How can a small helical protein grip a surface that mixes oily and charged side chains? Oily groups favor burial, while charges need water or an opposite partner. Our target is a sigma-70 family RNA polymerase sigma factor from Ignavibacteriota, possibly just one domain of it.

Target: MMNDAVAFGKLIQNYRVQLYSYLHRLCGDRMTAEDLFQETLIKVWKGFKSYNERNKFSSWLFSIAHNVAVDSIRKESAKNIVHSFEDVQTIAGDNNPHKAFVEKETNELVMAAVSTLSEKQKQVFLLRQHSGMTFKEISKATNQPLNTVLGHMHYAVSGIRKKLSKEYG

Our starting point is an 82-residue minibinder: MSKAKKKAKARAGLPFDERVDLLLSDNIGLLLKLAINPNGPSFKEAREAFKEILKEDPELRKYWEKMAKKFGWDDILKMIKE

Predicted starting complex, target first:
């Protein structure tokens, strides 16, 4: 019989960098992202024993992360809180240094464009990008109709294209 | 058979919502390649693959055209007609 802590550790290790990157890009502040990351892991651990293995773990994990982040942002949006956009290093999975360098610059341009999106557009785009959730799963996690989620994604992509088109031509 | 036709064939038979999900992922990938080099062969290849997927899947093409009209994406509408 496997130790639940060992099983949890193996699952989280697969998502740790993607989860932190999601939170940091969503809130724009490293200290806040670290606090939300810890709160997310605590909530995920508390619910792990009752987790239904037939549901995709990444969807469940990022649903919790989304709710934690949204609650935090709502509390902070009612105050004069200054958020600075920090560089977030991607997981380096490519051994080609030239390709990795070009992808890093592109990611920074895309993330800078993402920071100019509305909160709903940013939430949907970042969930899709980092979690691998389907739009139906994002619809459930964000409590928004599917057509609304698709609309947010389309607007997000359009906005990013406009910013990148100005940068390249 | 081209890479684009192989991709479209591999997606044949999937539920419509899954085909929409995959098309949106392709669109994000196209966006990233555009950002790297708008005149590069990687972007041009991805753009042609995207067009072929829509050509081979009329239901998905109708959906994408509807979204492009709704959101005012003139470049997407031009690409669909090519």

All structures and binding effects here are model predictions, and experiments might show otherwise. Each round changes the binder and is compared with the best design so far, initially this one, which has no reliably placed complex.

## Round 1

D21→K/L31→A reverses a charge and trims a leucine in helix 2, where contacts are unknown. Does this help predicted binding, hurt it, or do neither?

Result: It hurts. The variant also lacks a dependable pose, so contacts cannot explain why.

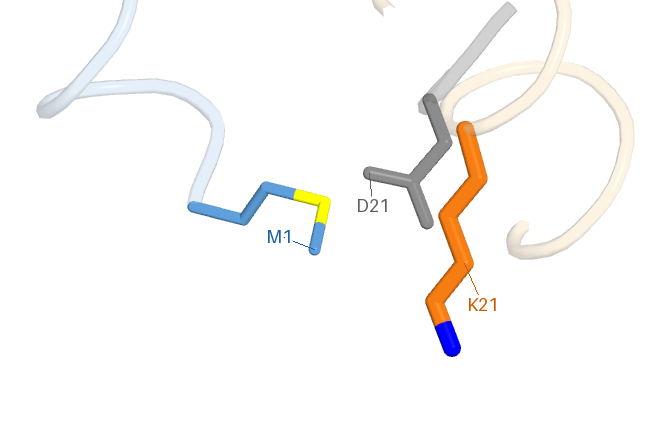
D21→K near target M1, with the old binder laid onto the new pose, the old side chain gray, the new orange and target residues blue. These views use one predicted model apiece and draw its polar contacts as dashes; the text counts only contacts that most of the models share.

## Round 2

D21→E/W73→F lengthens an acid in helix 2 and shrinks a loop aromatic. Is predicted affinity enhanced?

Result: No, it is diminished. Both changes preserve chemical class, but without a trustworthy pose we can blame neither.

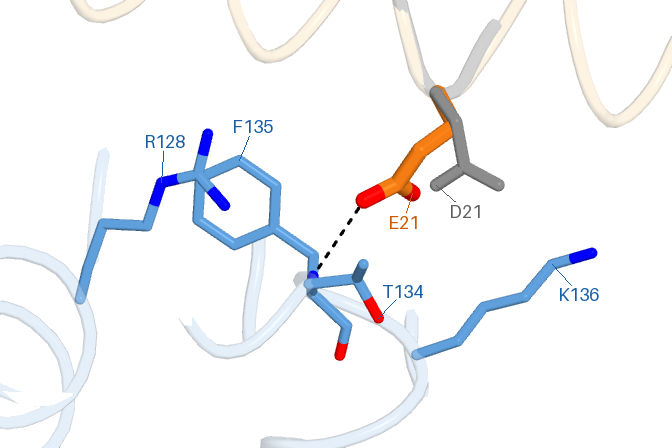
D21→E near target R128, T134, F135 and K136, old binder overlaid on the new pose.

## Round 3

I28→A/Y63→Q/F71→W trims helix 2 and replaces two aromatics in helix 4. Suppose I claim it binds better. Do you agree?

Result: Disagree; it is predicted to bind worse. Its placement stays uncertain.

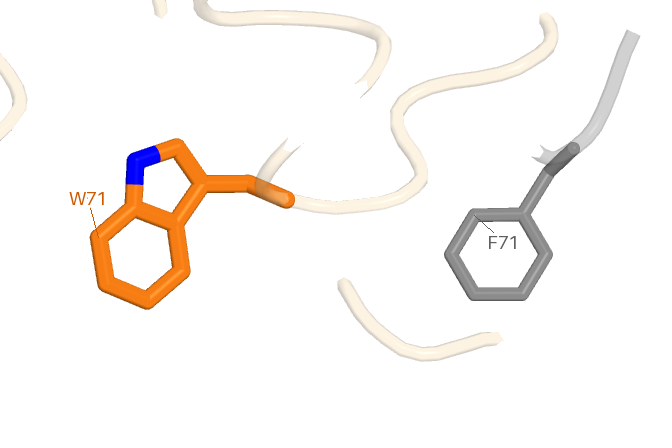
F71→W, old binder overlaid on the new pose, with no target residue close enough to draw.

## Round 4

W73→R trades the loop's broad ring for a flexible positive side chain. Does predicted affinity stay intact?

Result: No, it drops. No partners can be assigned, but this lone change shows tryptophan is preferred to arginine here.

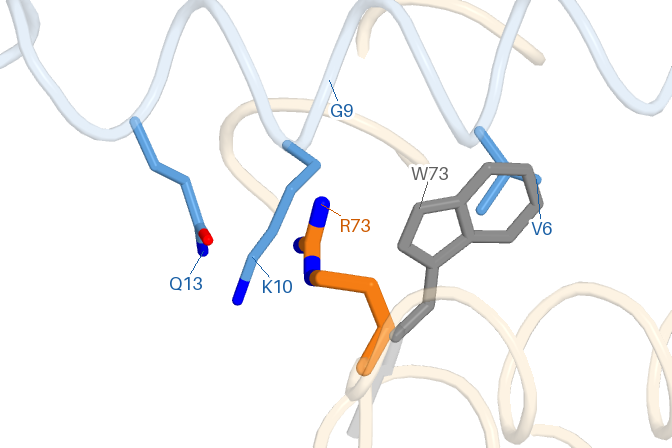
W73→R near target V6, G9, K10 and Q13, old binder overlaid on the new pose.

## Round 5

N27→K/L34→S/W73→R combines that arginine with a new charge and a small polar residue in helix 2. If you were ordering it, would you expect better or worse binding?

Result: Worse, by prediction. The additions do not rescue the arginine variant, and docking remains unsettled.

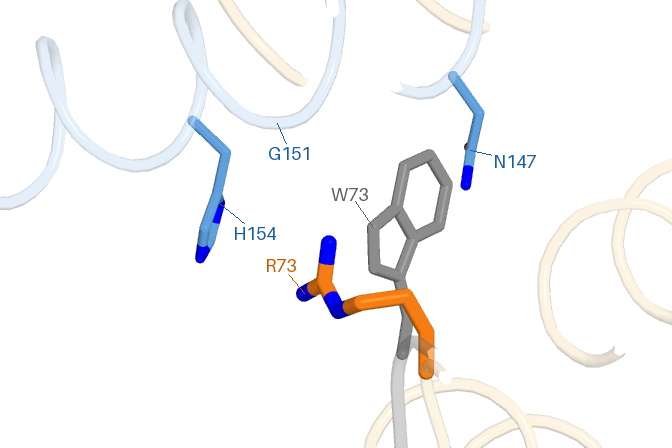
W73→R near target N147, G151 and H154, old binder overlaid on the new pose.

## Round 6

L31→E/L34→F/A35→I puts an acid and two bulkier oily residues into helix 2. Helpful, harmful or neutral?

Result: Harmful to predicted binding. No credible interface emerges to explain it.

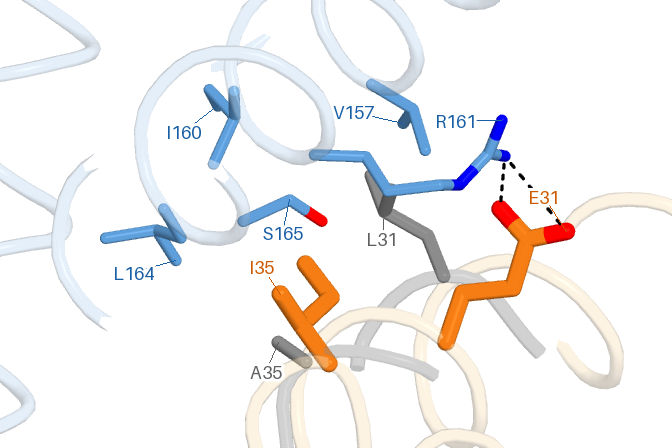
A35→I and L31→E near target V157, I160, R161, L164 and S165, old binder overlaid on the new pose.

## Round 7

L32→D replaces an oily helix 2 residue with a short acid. Does modelled affinity rise?

Result: No, it falls. The pose is still unreliable, though aspartate is costly to bury and favors helices less than leucine, and either could matter.

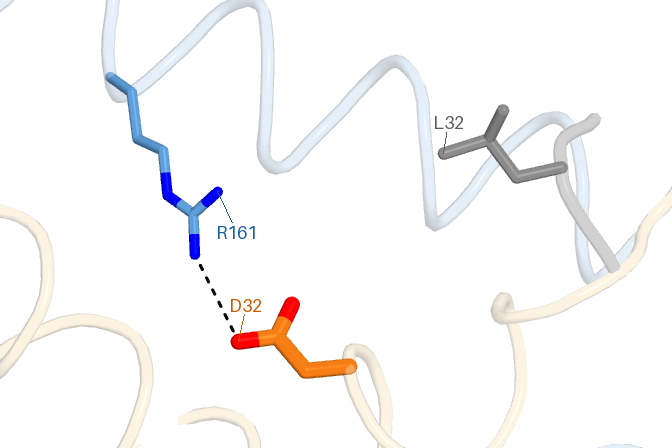
L32→D near target R161, old binder overlaid on the new pose.

## Round 8

M67→K puts a charge on a long, flexible side chain in helix 4. The claim is that this makes a better binder. Agree?

Result: Disagree; predicted binding is worse. The position may prefer an uncharged residue, but we have no firm contacts to confirm that.

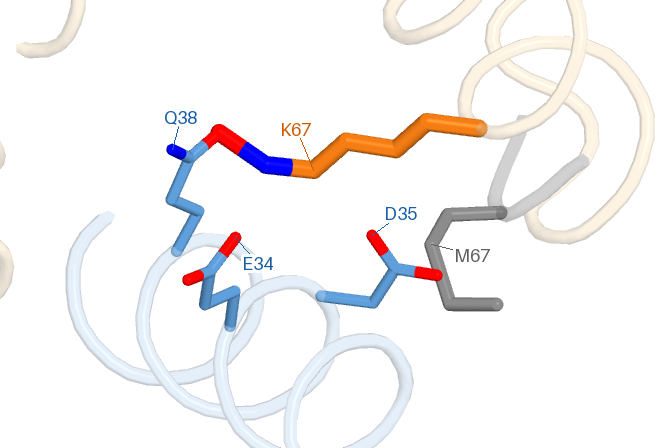
M67→K near target E34, D35 and Q38, old binder overlaid on the new pose.

## Round 9

A49→Q gives a small helix 3 residue a longer, polar side chain. Is predicted affinity unchanged?

Result: No, it increases greatly, and this becomes the best design so far. The complex now has a credible pose, yet Q49 makes no lasting target contact. Its effect is presumably indirect, perhaps through the binder's own fold.

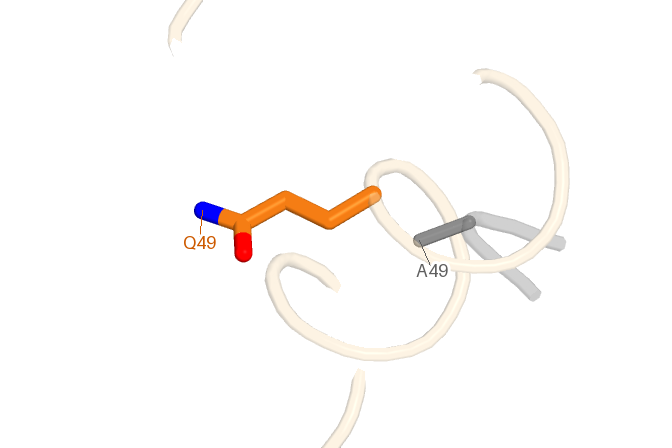
A49→Q, with no target residue close enough to draw.

## Round 10

Now take L34→M/I53→E. L34 in helix 2 grazes target R161, while I53 in helix 3 has no steady partner on the target. Would you expect better or worse binding?

Result: Better in the model, and both changes are kept. M34 still only brushes R161 and E53 makes no stable target contact, so the interface does not explain the gain.

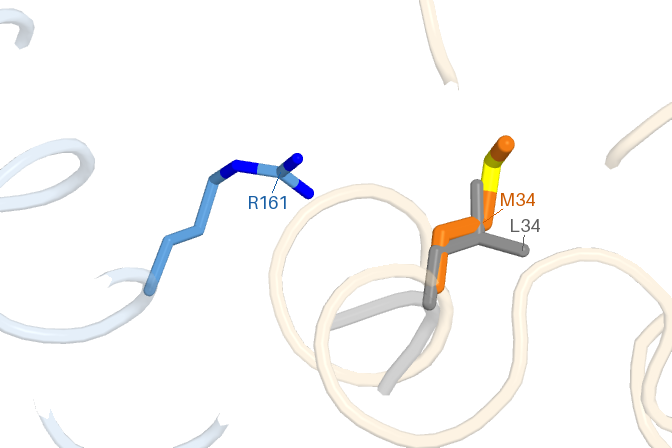
L34→M beside target R161.

## Round 11

Consider I28→W/F71→R. I28 in helix 2 rests against target R128, Q129 and M153, and F71 in helix 4 against target H154, Y155 and S158. Help, harm or neither?

Result: Great harm to predicted binding, and the pose becomes unreliable. Tryptophan may crowd its site, or arginine may poorly replace aromatic packing; we cannot separate them.

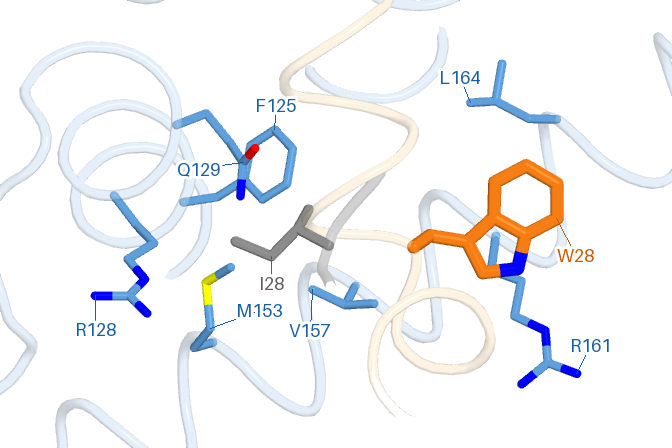
I28→W among target F125, R128, Q129, M153, V157, R161 and L164.

## Round 12

E18→A/D21→V removes two helix 2 acids. E18 forms a salt bridge with target K136. D21 lies against target F135 and hydrogen-bonds to the backbone of F135 and K136. Is predicted affinity enhanced?

Result: No, it is sharply diminished, with no dependable pose. Neither new side chain can make those polar bonds, which probably help position the helix.

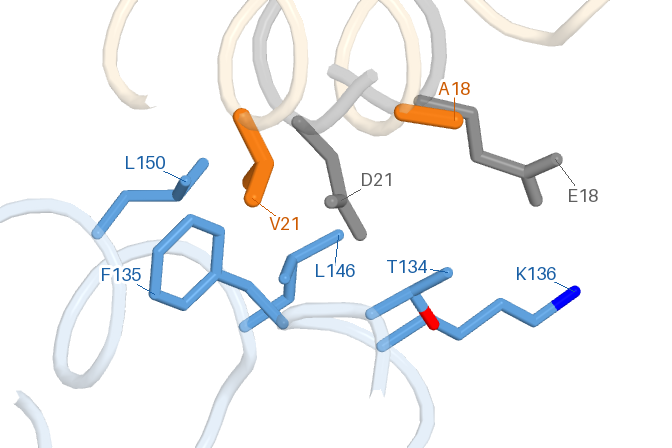
D21→V and E18→A near target T134, F135, K136, L146 and L150, variant overlaid on the earlier pose.

## Round 13

Next is A35→D/Q49→K/W73→M. A35 touches target R161, Q49 has no steady target contact, and loop residue W73 covers target V157, S158 and R161. I claim stronger binding. Agree?

Result: Disagree; predicted binding is far worse and placement becomes uncertain. Losing the broad ring could matter, as every variant lacking W73 has fared worse, but either new charge could also contribute.

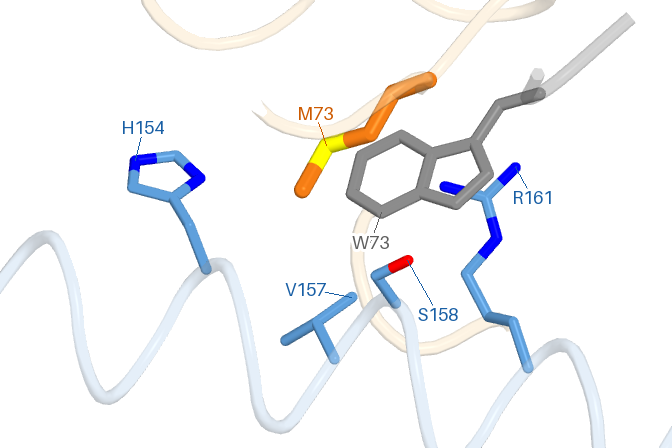
W73→M near target H154, V157, S158 and R161.

## Round 14

V20→N/L32→I alters two oily helix 2 residues. V20 meets target L150, and L32 meets target V110 and I160. Does predicted affinity stay intact?

Result: Yes, it is about the same, and the changes are not kept. N20 skims target L150 and H154. I32 keeps I160 and exchanges V110 for target F125, while binder I28 gains target F135. The oily patch seems to tolerate reshaping.

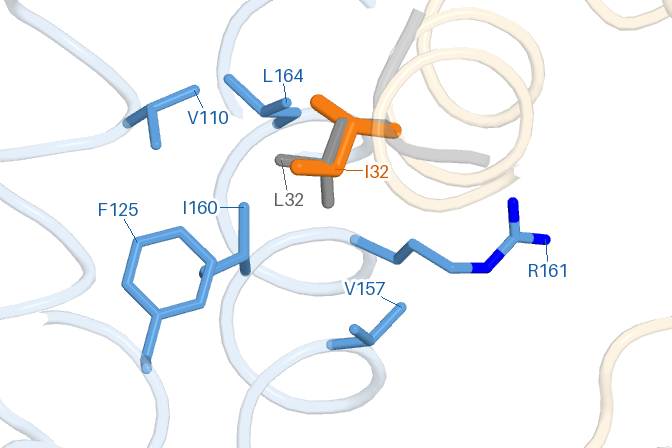
L32→I among target V110, F125, V157, I160, R161 and L164.

## Round 15

Try V20→L/L24→A/F71→I. V20 contacts target L150, L24 nestles against target F135, M153 and H154, and F71 lies on target H154, Y155 and S158. Better or worse?

Result: Far worse by prediction, with no reliable pose. All three remain nonpolar, so shape probably matters: alanine could leave a hollow, and isoleucine lacks a flat ring. No single change is isolated.

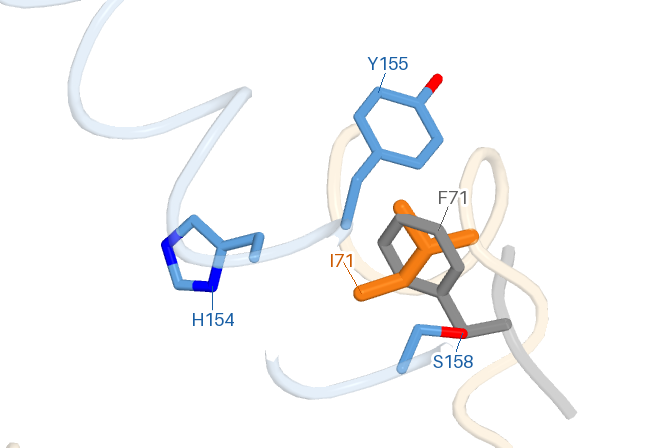
F71→I near target H154, Y155 and S158.

## Round 16

Take D17→L/I28→D/W64→M. In helix 2, D17 touches target L146, and I28 touches target R128, Q129 and M153. W64 in helix 4 leans on target H154. How would you rate it?

Result: It helps predicted binding, and all three are kept. D28 forms a salt bridge with R128 and still touches M153. L17 grazes target L146, N147 and L150, while M64 has no lasting target contact.

Binder A35 and I36 gain target L164 and T106, respectively. Binder L24 loses target M153, L31 loses target V157, and S25 loses a hydrogen bond to R128. The new charge pair plausibly contributes, but cannot take sole credit.

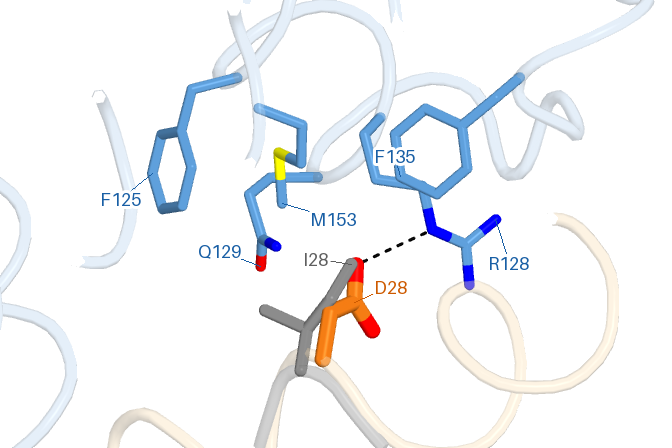
I28→D among target F125, R128, Q129, F135 and M153.

## Round 17

S25→L enlarges a helix 2 serine whose backbone hydrogen-bonds to target R128. Is predicted affinity enhanced?

Result: No, it falls steeply. The pose shifts and L25 has no steady target contact. Binder D21, D28 and A35 lose their packing against target T134, M153 and L164, respectively. Leucine has the same backbone, so its bulk probably prevents the close approach.

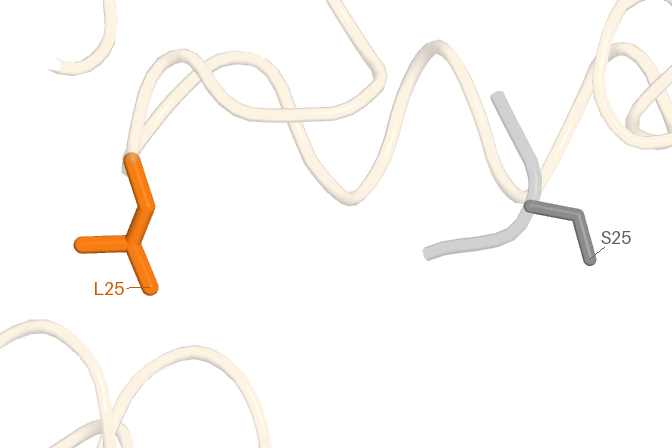
S25→L, old binder overlaid on the new pose, with no target residue close enough to draw.

## What does this target want?

The best design comes from round 16 and carries D17→L/I28→D/L34→M/A49→Q/I53→E/W64→M. It is predicted to bind far better than the start, with a confidently modelled interface.

Final design: MSKAKKKAKARAGLPFLERVDLLLSDNDGLLLKMAINPNGPSFKEAREQFKEELKEDPELRKYMEKMAKKFGWDDILKMIKE

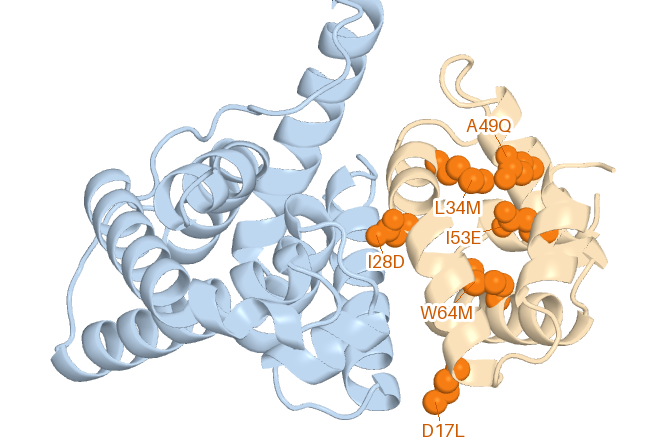
The final complex, target pale blue and binder pale orange, with side chains that differ from the start as orange spheres.

The predictions favor oily packing flanked by acids. On binder helix 2, L24 covers target F135 and H154, L32 fits against target V110, F125, V157 and I160, and A35 and I36 reach target L164. Binder Y63, M67 and F71 gather around target H154, and the ring of W73 spans target V157, S158 and R161.

The binder's acids meet polar partners on the target: E18 pairs with K136, D28 with R128 and D75 with R161, while D21 holds the backbone of F135 and K136. Away from the interface, glutamine at binder position 49 is strongly favored over alanine.

Single changes argue against leucine at binder position 25, aspartate at 32, lysine at 67 and arginine at 73. Combined changes suggest, less certainly, keeping the acids at 18 and 21, the leucine at 24 and the phenylalanine at 71.